Researcher: The target is a CBM-cenC domain-containing protein from Bacteroidota: MNNFECQQNYAVVCCITTEIVTNPYKTGINTSASVLKVTDNGTDAWDALVFDLGAAINLSTKNKLKIKIYSTKAVPLLAKLEGGSSGAKEVWGAITTANAWTEYTFDFSDQSAANHKKIVLFFNGGASDGTATDIYYIDDLKWE

The starting nanobody, numbered sequentially rather than by an antibody scheme, is: EVQLVESGGGLVQAGGSLRLSCVASGITLSDDFTAWYRQPPGNERDWVATIVNDDTFYADSVKGRFTVSRDNAKNTLYLQMNSLEPEDTATYYCWDYEHKIWGQGTLVTVSS

The predicted pose of the binder on its target:
Amino acid sequence: MNNFECQQNYAVVCCITTEIVTNPYKTGINTSASVLKVTDNGTDAWDALVFDLGAAINLSTKNKLKIKIYSTKAVPLLAKLEGGSSGAKEVWGAITTANAWTEYTFDFSDQSAANHKKIVLFFNGGASDGTATDIYYIDDLKWE
Amino acid sequence: EVQLVESGGGLVQAGGSLRLSCVASGITLSDDFTAWYRQPPGNERDWVATIVNDDTFYADSVKGRFTVSRDNAKNTLYLQMNSLEPEDTATYYCWDYEHKIWGQGTLVTVSS
């Protein structure tokens, strides 16, 4: 009898859905036409969005992960790198600003030799009790 | 037995201050992620503040007014709440990431 396995193999994202949509909030720092809509149904505390890059991320010079997020709620946000030659690296942050596009930064400068292949994002991870659907709009995931 | 127990809630006038405590027993509070959430009457639980190692994060609605801290020697998480507003009325919960447990909550009521 096994425990839950959603935290592994997140190429099939457990309990969240994604869709490229017309940007409903073309304002502030993000007036892009299209954005990624992430819908978290709230039933699993470890719902995750996984970007499986298939190859090692070059972190030798650009090692700050940047992402623009619009959310109606402030929540914790965990960014994780994994799939490399060392164990996964977790960097906690937060979506601190509700109802505005905001760019968030996660510092992975200590991971330049780790050869990680996956970027994993947990929205309100570990704390959700599954009572509401949450929607996050994200754009411009990049290394800087 | 594993528990988180919040205390320090009560009735306070707008503009006032309270300090909440969350004492852990049966576990050692995590240095990786411990947090305060709150549940306003009739609403979902909202994130308030997180402490991870020495780093702190705040929802913008409380930033500058609330301060989260942890005393590992006392196995206690604190929330100092200043300049309280009626919108801060809620049951306040502490949460520990590593053990995936919630406290039972302490009610804060801010009257106008």

Modeller: All the structures and binding effects discussed here are computed predictions, not measurements.

Researcher: The first step is W95→F in the binder's CDR3. True or false: it changes predicted binding very little compared with the starting design, our reference.

Modeller: False; predicted binding deteriorates. Phenylalanine rests against target G126 and A127 as tryptophan does, but binder F33 loses contact with target P76. The larger ring may help seat the neighbouring side chains.

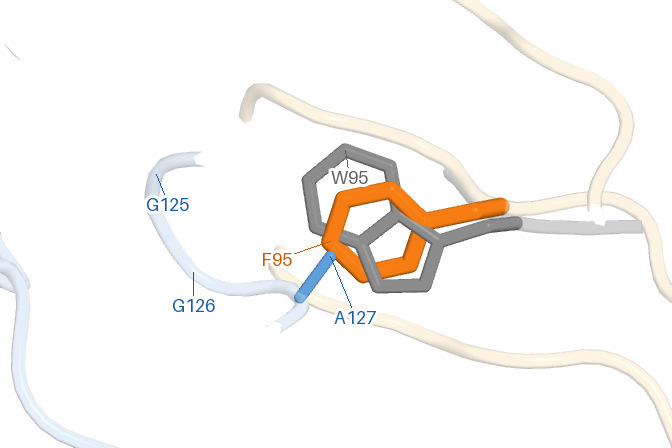
W95→F beside target G125, G126 and A127, with the old side chain gray, the new one orange and target residues blue. Each close-up shows one of several predicted models, with close polar atoms joined by dashes; the text counts only contacts that most of the models share.

Researcher: Does Y97→F, also in CDR3, weaken or strengthen the modelled grip?

Modeller: It weakens the modelled grip. Tyrosine lies against target W46 and W92. Phenylalanine keeps both and adds P76, G125 and G126, while binder W102 loses target A127. Wider contact brings no benefit here, which suggests that the polar tip matters.

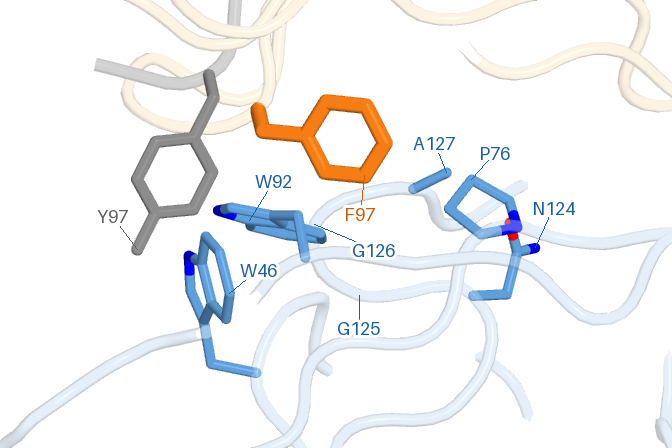
Y97→F among target residues including W46, P76, W92, G125 and G126.

Researcher: Would the Y97→E variant be expected to bind less well than the reference?

Modeller: No, it is expected to bind better, and it becomes the reference. Glutamate trades the two target tryptophans for G125, and binder K100 gains contact with target A45. A flexible, polar side chain may suit this glycine-rich loop, with its accessible backbone, better than a ring does.

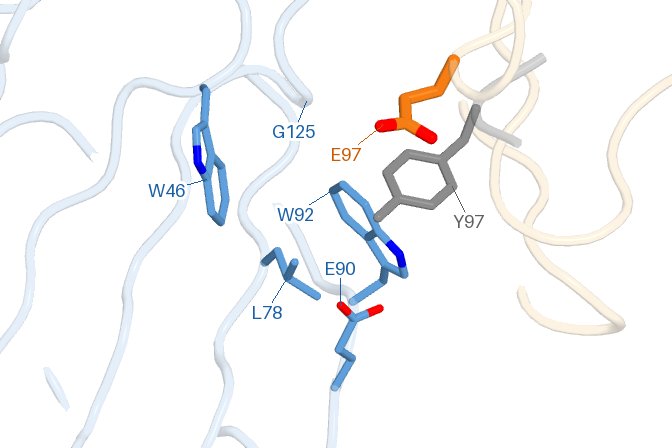
Y97→E with target W46, L78, E90, W92 and G125.

Researcher: True or false: T50→K in CDR2 makes little difference to computed binding.

Modeller: False; computed binding deteriorates sharply. Threonine only grazes target P76, and the lysine variant cannot be placed reliably on the target. There may be too little room for a long, charged side chain.

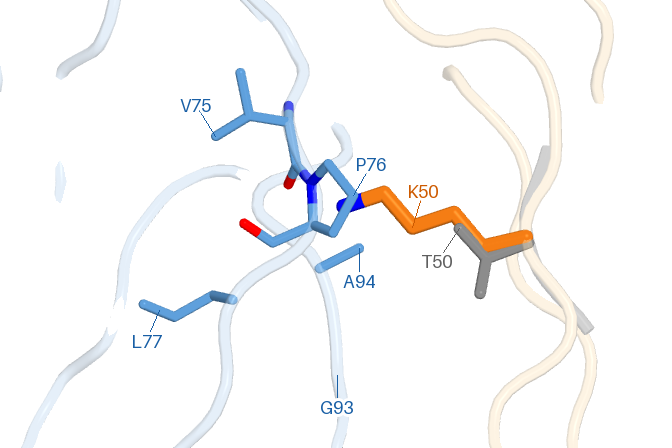
T50→K laid onto the earlier design's pose, near target V75, P76, G93 and A94.

Researcher: Does F57→Y in CDR2 loosen or tighten the predicted hold?

Modeller: It loosens the predicted hold greatly. Phenylalanine covers W92, G93 and A94 on a target strand. Tyrosine keeps the last two, but swaps packing against W92 for a hydrogen bond to its backbone. That bond apparently cannot make up for the nonpolar fit.

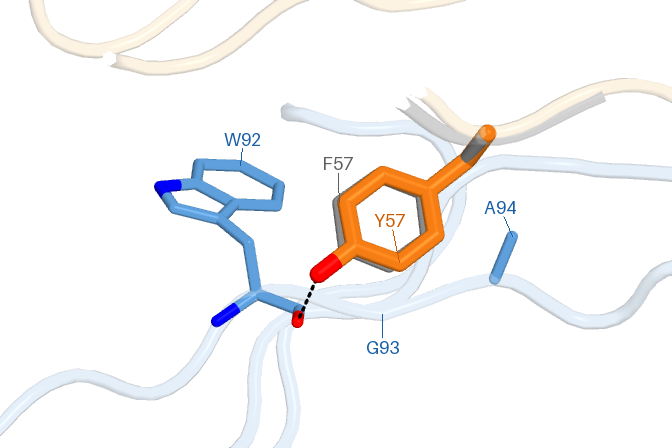
F57→Y beside target W92, G93 and A94.

Researcher: Would W95→N be predicted to bind less well than the reference?

Modeller: Yes, the prediction is far poorer. In this reference the CDR3 tryptophan leans on target A127; with asparagine, no dependable binding arrangement emerges. Both smaller replacements fall short, so the broad indole surface is probably what counts.

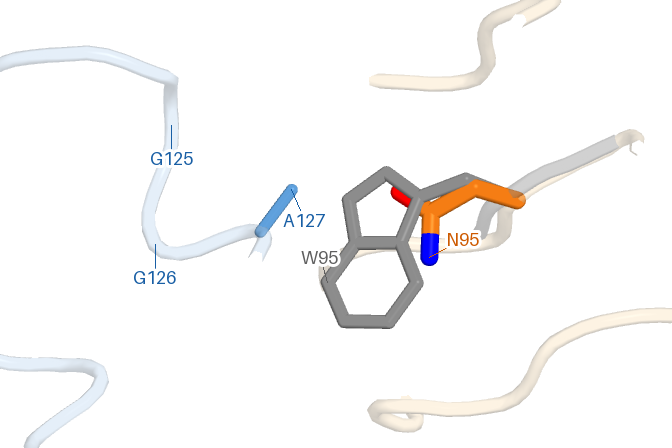
W95→N superimposed on the earlier design's pose, with target G125, G126 and A127.

Researcher: True or false: T50→I leaves modelled binding about the same.

Modeller: False; modelled binding falls steeply. Threonine's light touch on target P76 gives way to an uncertain placement of the binder. Since both isoleucine and lysine do badly, charge alone is an unlikely cause. Threonine's small size or its hydroxyl may be needed.

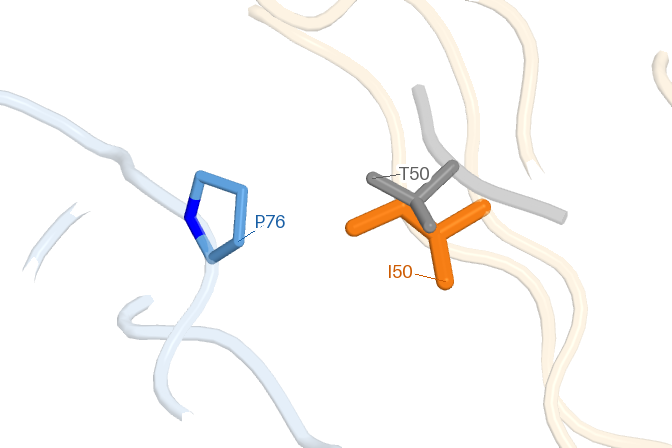
T50→I next to target P76.

Researcher: Does F33→Y in CDR1 weaken or strengthen predicted binding?

Modeller: It is predicted to weaken it. Both rings sit against target P76 and W92, so the contacts don't explain the difference. Possibly a hydroxyl is unwelcome on this largely nonpolar patch.

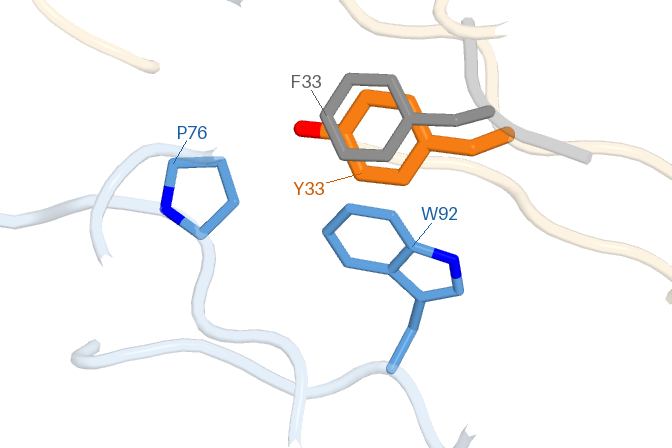
F33→Y with target P76 and W92.

Researcher: Would D31→L, also in CDR1, be expected to bind less well than the reference?

Modeller: No, predicted binding improves, and L31 joins E97 in the reference. Neither aspartate nor leucine touches the target consistently, but binder E97 gains a hydrogen bond to the backbone of target G126. The benefit seems indirect, perhaps from a change in loop shape or the removal of a negative charge.

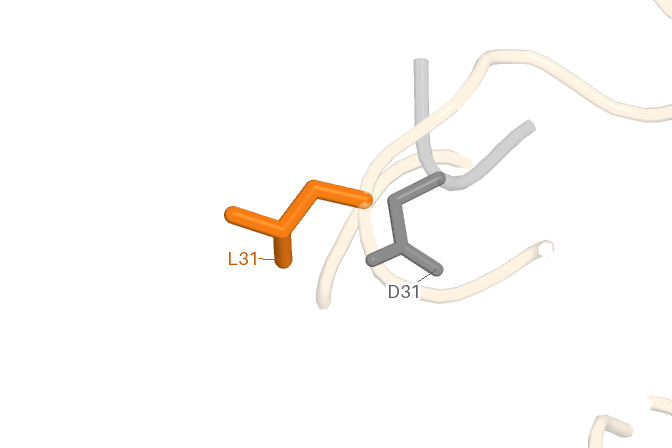
D31→L, with no target residue close enough to be drawn.

Researcher: True or false: F57→W has little effect on computed binding.

Modeller: False; computed binding declines. Tryptophan covers the same target residues, W92, G93 and A94, but binder E97 loses both its contact with target G125 and its bond to G126. The bulkier ring may shift the binder enough to disturb CDR3.

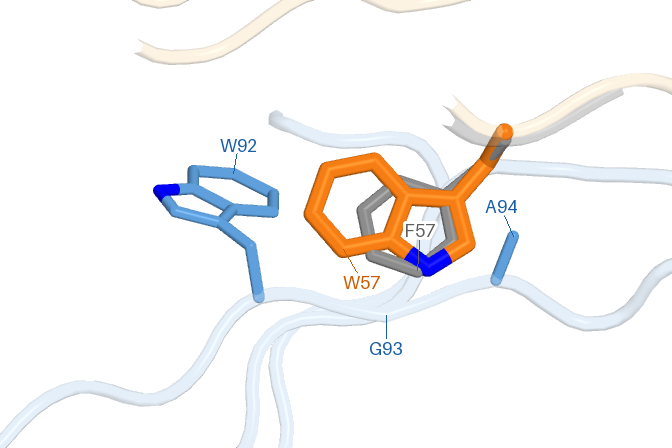
F57→W alongside target W92, G93 and A94.

Researcher: Does A59→I in CDR2 weaken or strengthen the modelled grip?

Modeller: The modelled grip is much weaker. Alanine just brushes target A74 and T96. Isoleucine makes fuller contact with A74, but binder D60 stops packing against target T96, and binder E97 loses its G125 contact and G126 bond. The branched side chain may act as a wedge.

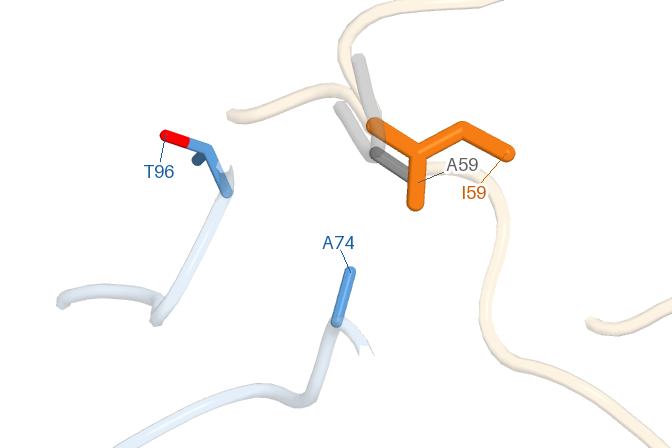
A59→I near target A74 and T96.

Researcher: Would the F33→N variant be predicted to bind less well than the reference?

Modeller: Yes, it is predicted to bind far less well. Phenylalanine spans target P76 and W92, whereas the asparagine variant has no trustworthy position on the target. A short, polar amide is probably a poor partner for those two rings.

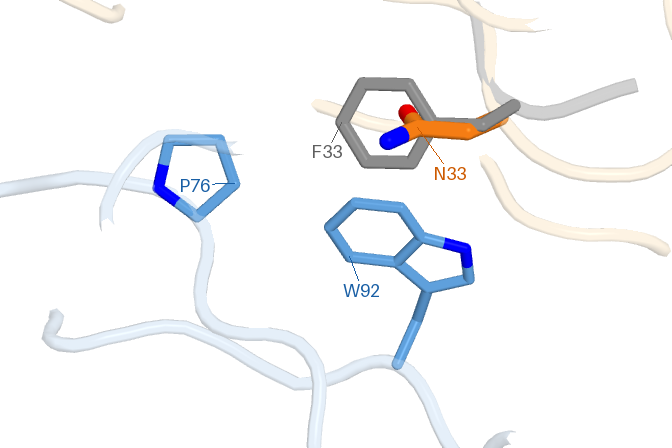
F33→N laid onto the earlier design's pose, beside target P76 and W92.

Researcher: True or false: A59→H hardly changes predicted binding.

Modeller: False; predicted binding worsens. Histidine settles against target A74, where alanine only skims A74 and T96. The penalty is milder than with isoleucine, but both mutations suggest that this spot suits a small residue.

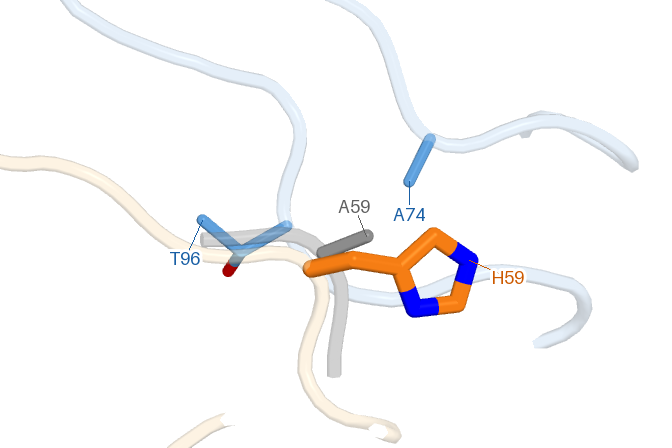
A59→H with target A74 and T96.

Researcher: Does E97→G loosen or tighten the computed hold?

Modeller: The computed hold is far looser. In the current reference, glutamate lies against target W92 and G125 and bonds to the G126 backbone. Glycine gives all that up for a glancing contact with target W46, and may also make CDR3 floppier.

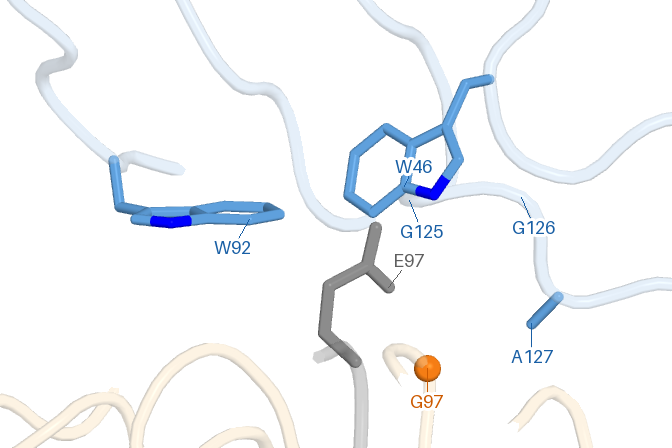
E97→G with target W46, W92, G125, G126 and A127.

Researcher: Would E97→Y, restoring the original residue with L31 present, be expected to bind less well than the reference?

Modeller: Yes, weaker binding is expected. Tyrosine keeps contact with target W92 and G125 but lacks the bond to G126, and binder F33 loses target P76. Glutamate's carboxylate seems better suited to the loop's backbone.

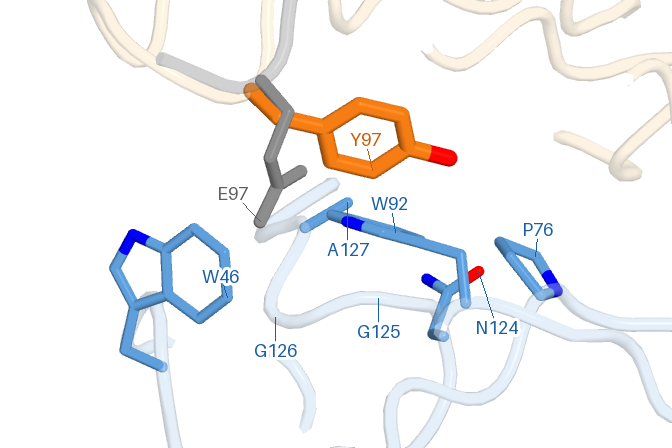
E97→Y among target residues including P76, W92, G125 and G126.

Researcher: True or false: F33→M changes modelled binding very little.

Modeller: False; modelled binding improves, and M33 enters the reference. Methionine meets the same target residues, P76 and W92, so the contacts alone don't account for the gain. Its flexible, nonpolar chain may fit them more closely, without the polar groups of tyrosine or asparagine.

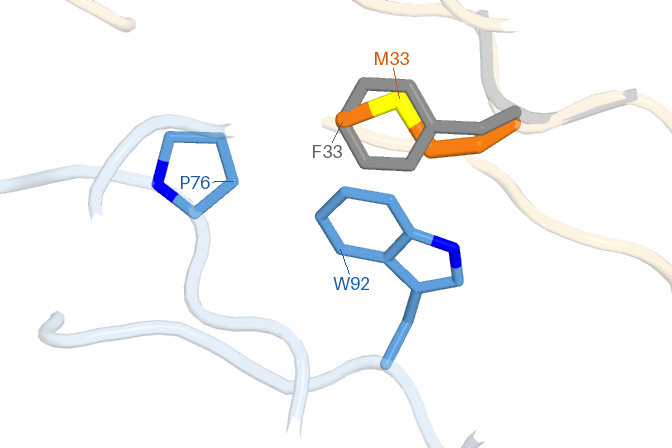
F33→M beside target P76 and W92.

Researcher: Which design comes out best overall?

Modeller: The one carrying D31→L, F33→M and Y97→E. It is predicted to bind far better than the starting design, and its interface is modelled with confidence. Its sequence is: EVQLVESGGGLVQAGGSLRLSCVASGITLSLDMTAWYRQPPGNERDWVATIVNDDTFYADSVKGRFTVSRDNAKNTLYLQMNSLEPEDTATYYCWDEEHKIWGQGTLVTVSS

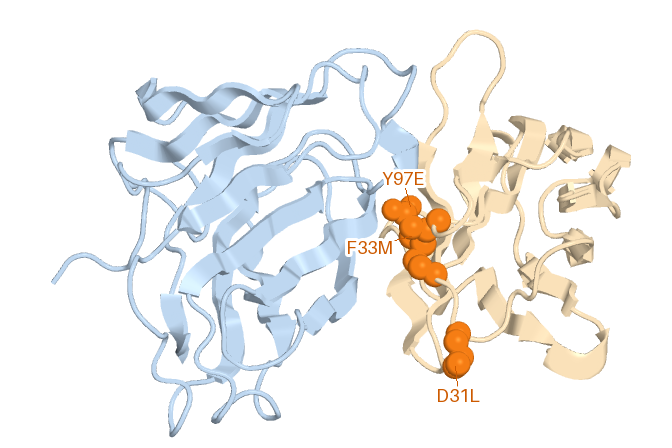
The whole final complex, with the target pale blue, the binder pale orange and the side chains from D31→L, F33→M and Y97→E as orange spheres.

Researcher: What does this target want from a binder?

Modeller: The predictions favor nonpolar cover for target P76 and the strand from W92 to A94, with methionine at binder position 33 and phenylalanine at 57. Against target G125 to A127, they favor a broad tryptophan at binder position 95 and a glutamate at 97 that can bond to the backbone. Leucine at 31 appears to help indirectly.

The framework also carries much of the modelled interface, although no step tests it. Binder Y37 hydrogen-bonds to target N124, binder E44 forms a salt bridge with target K73, and binder D60 bonds to target T96 and T97. Binder W47 spreads over target A74 to P76, A94 and T96.

On the binder, the predictions argue against bulk at 50 and 59, polar groups at 33, a hydroxyl or larger ring at 57, smaller residues at 95, and rings or glycine at 97. They also favor judging a mutation by the whole interface, since a contact gained locally can come with losses elsewhere.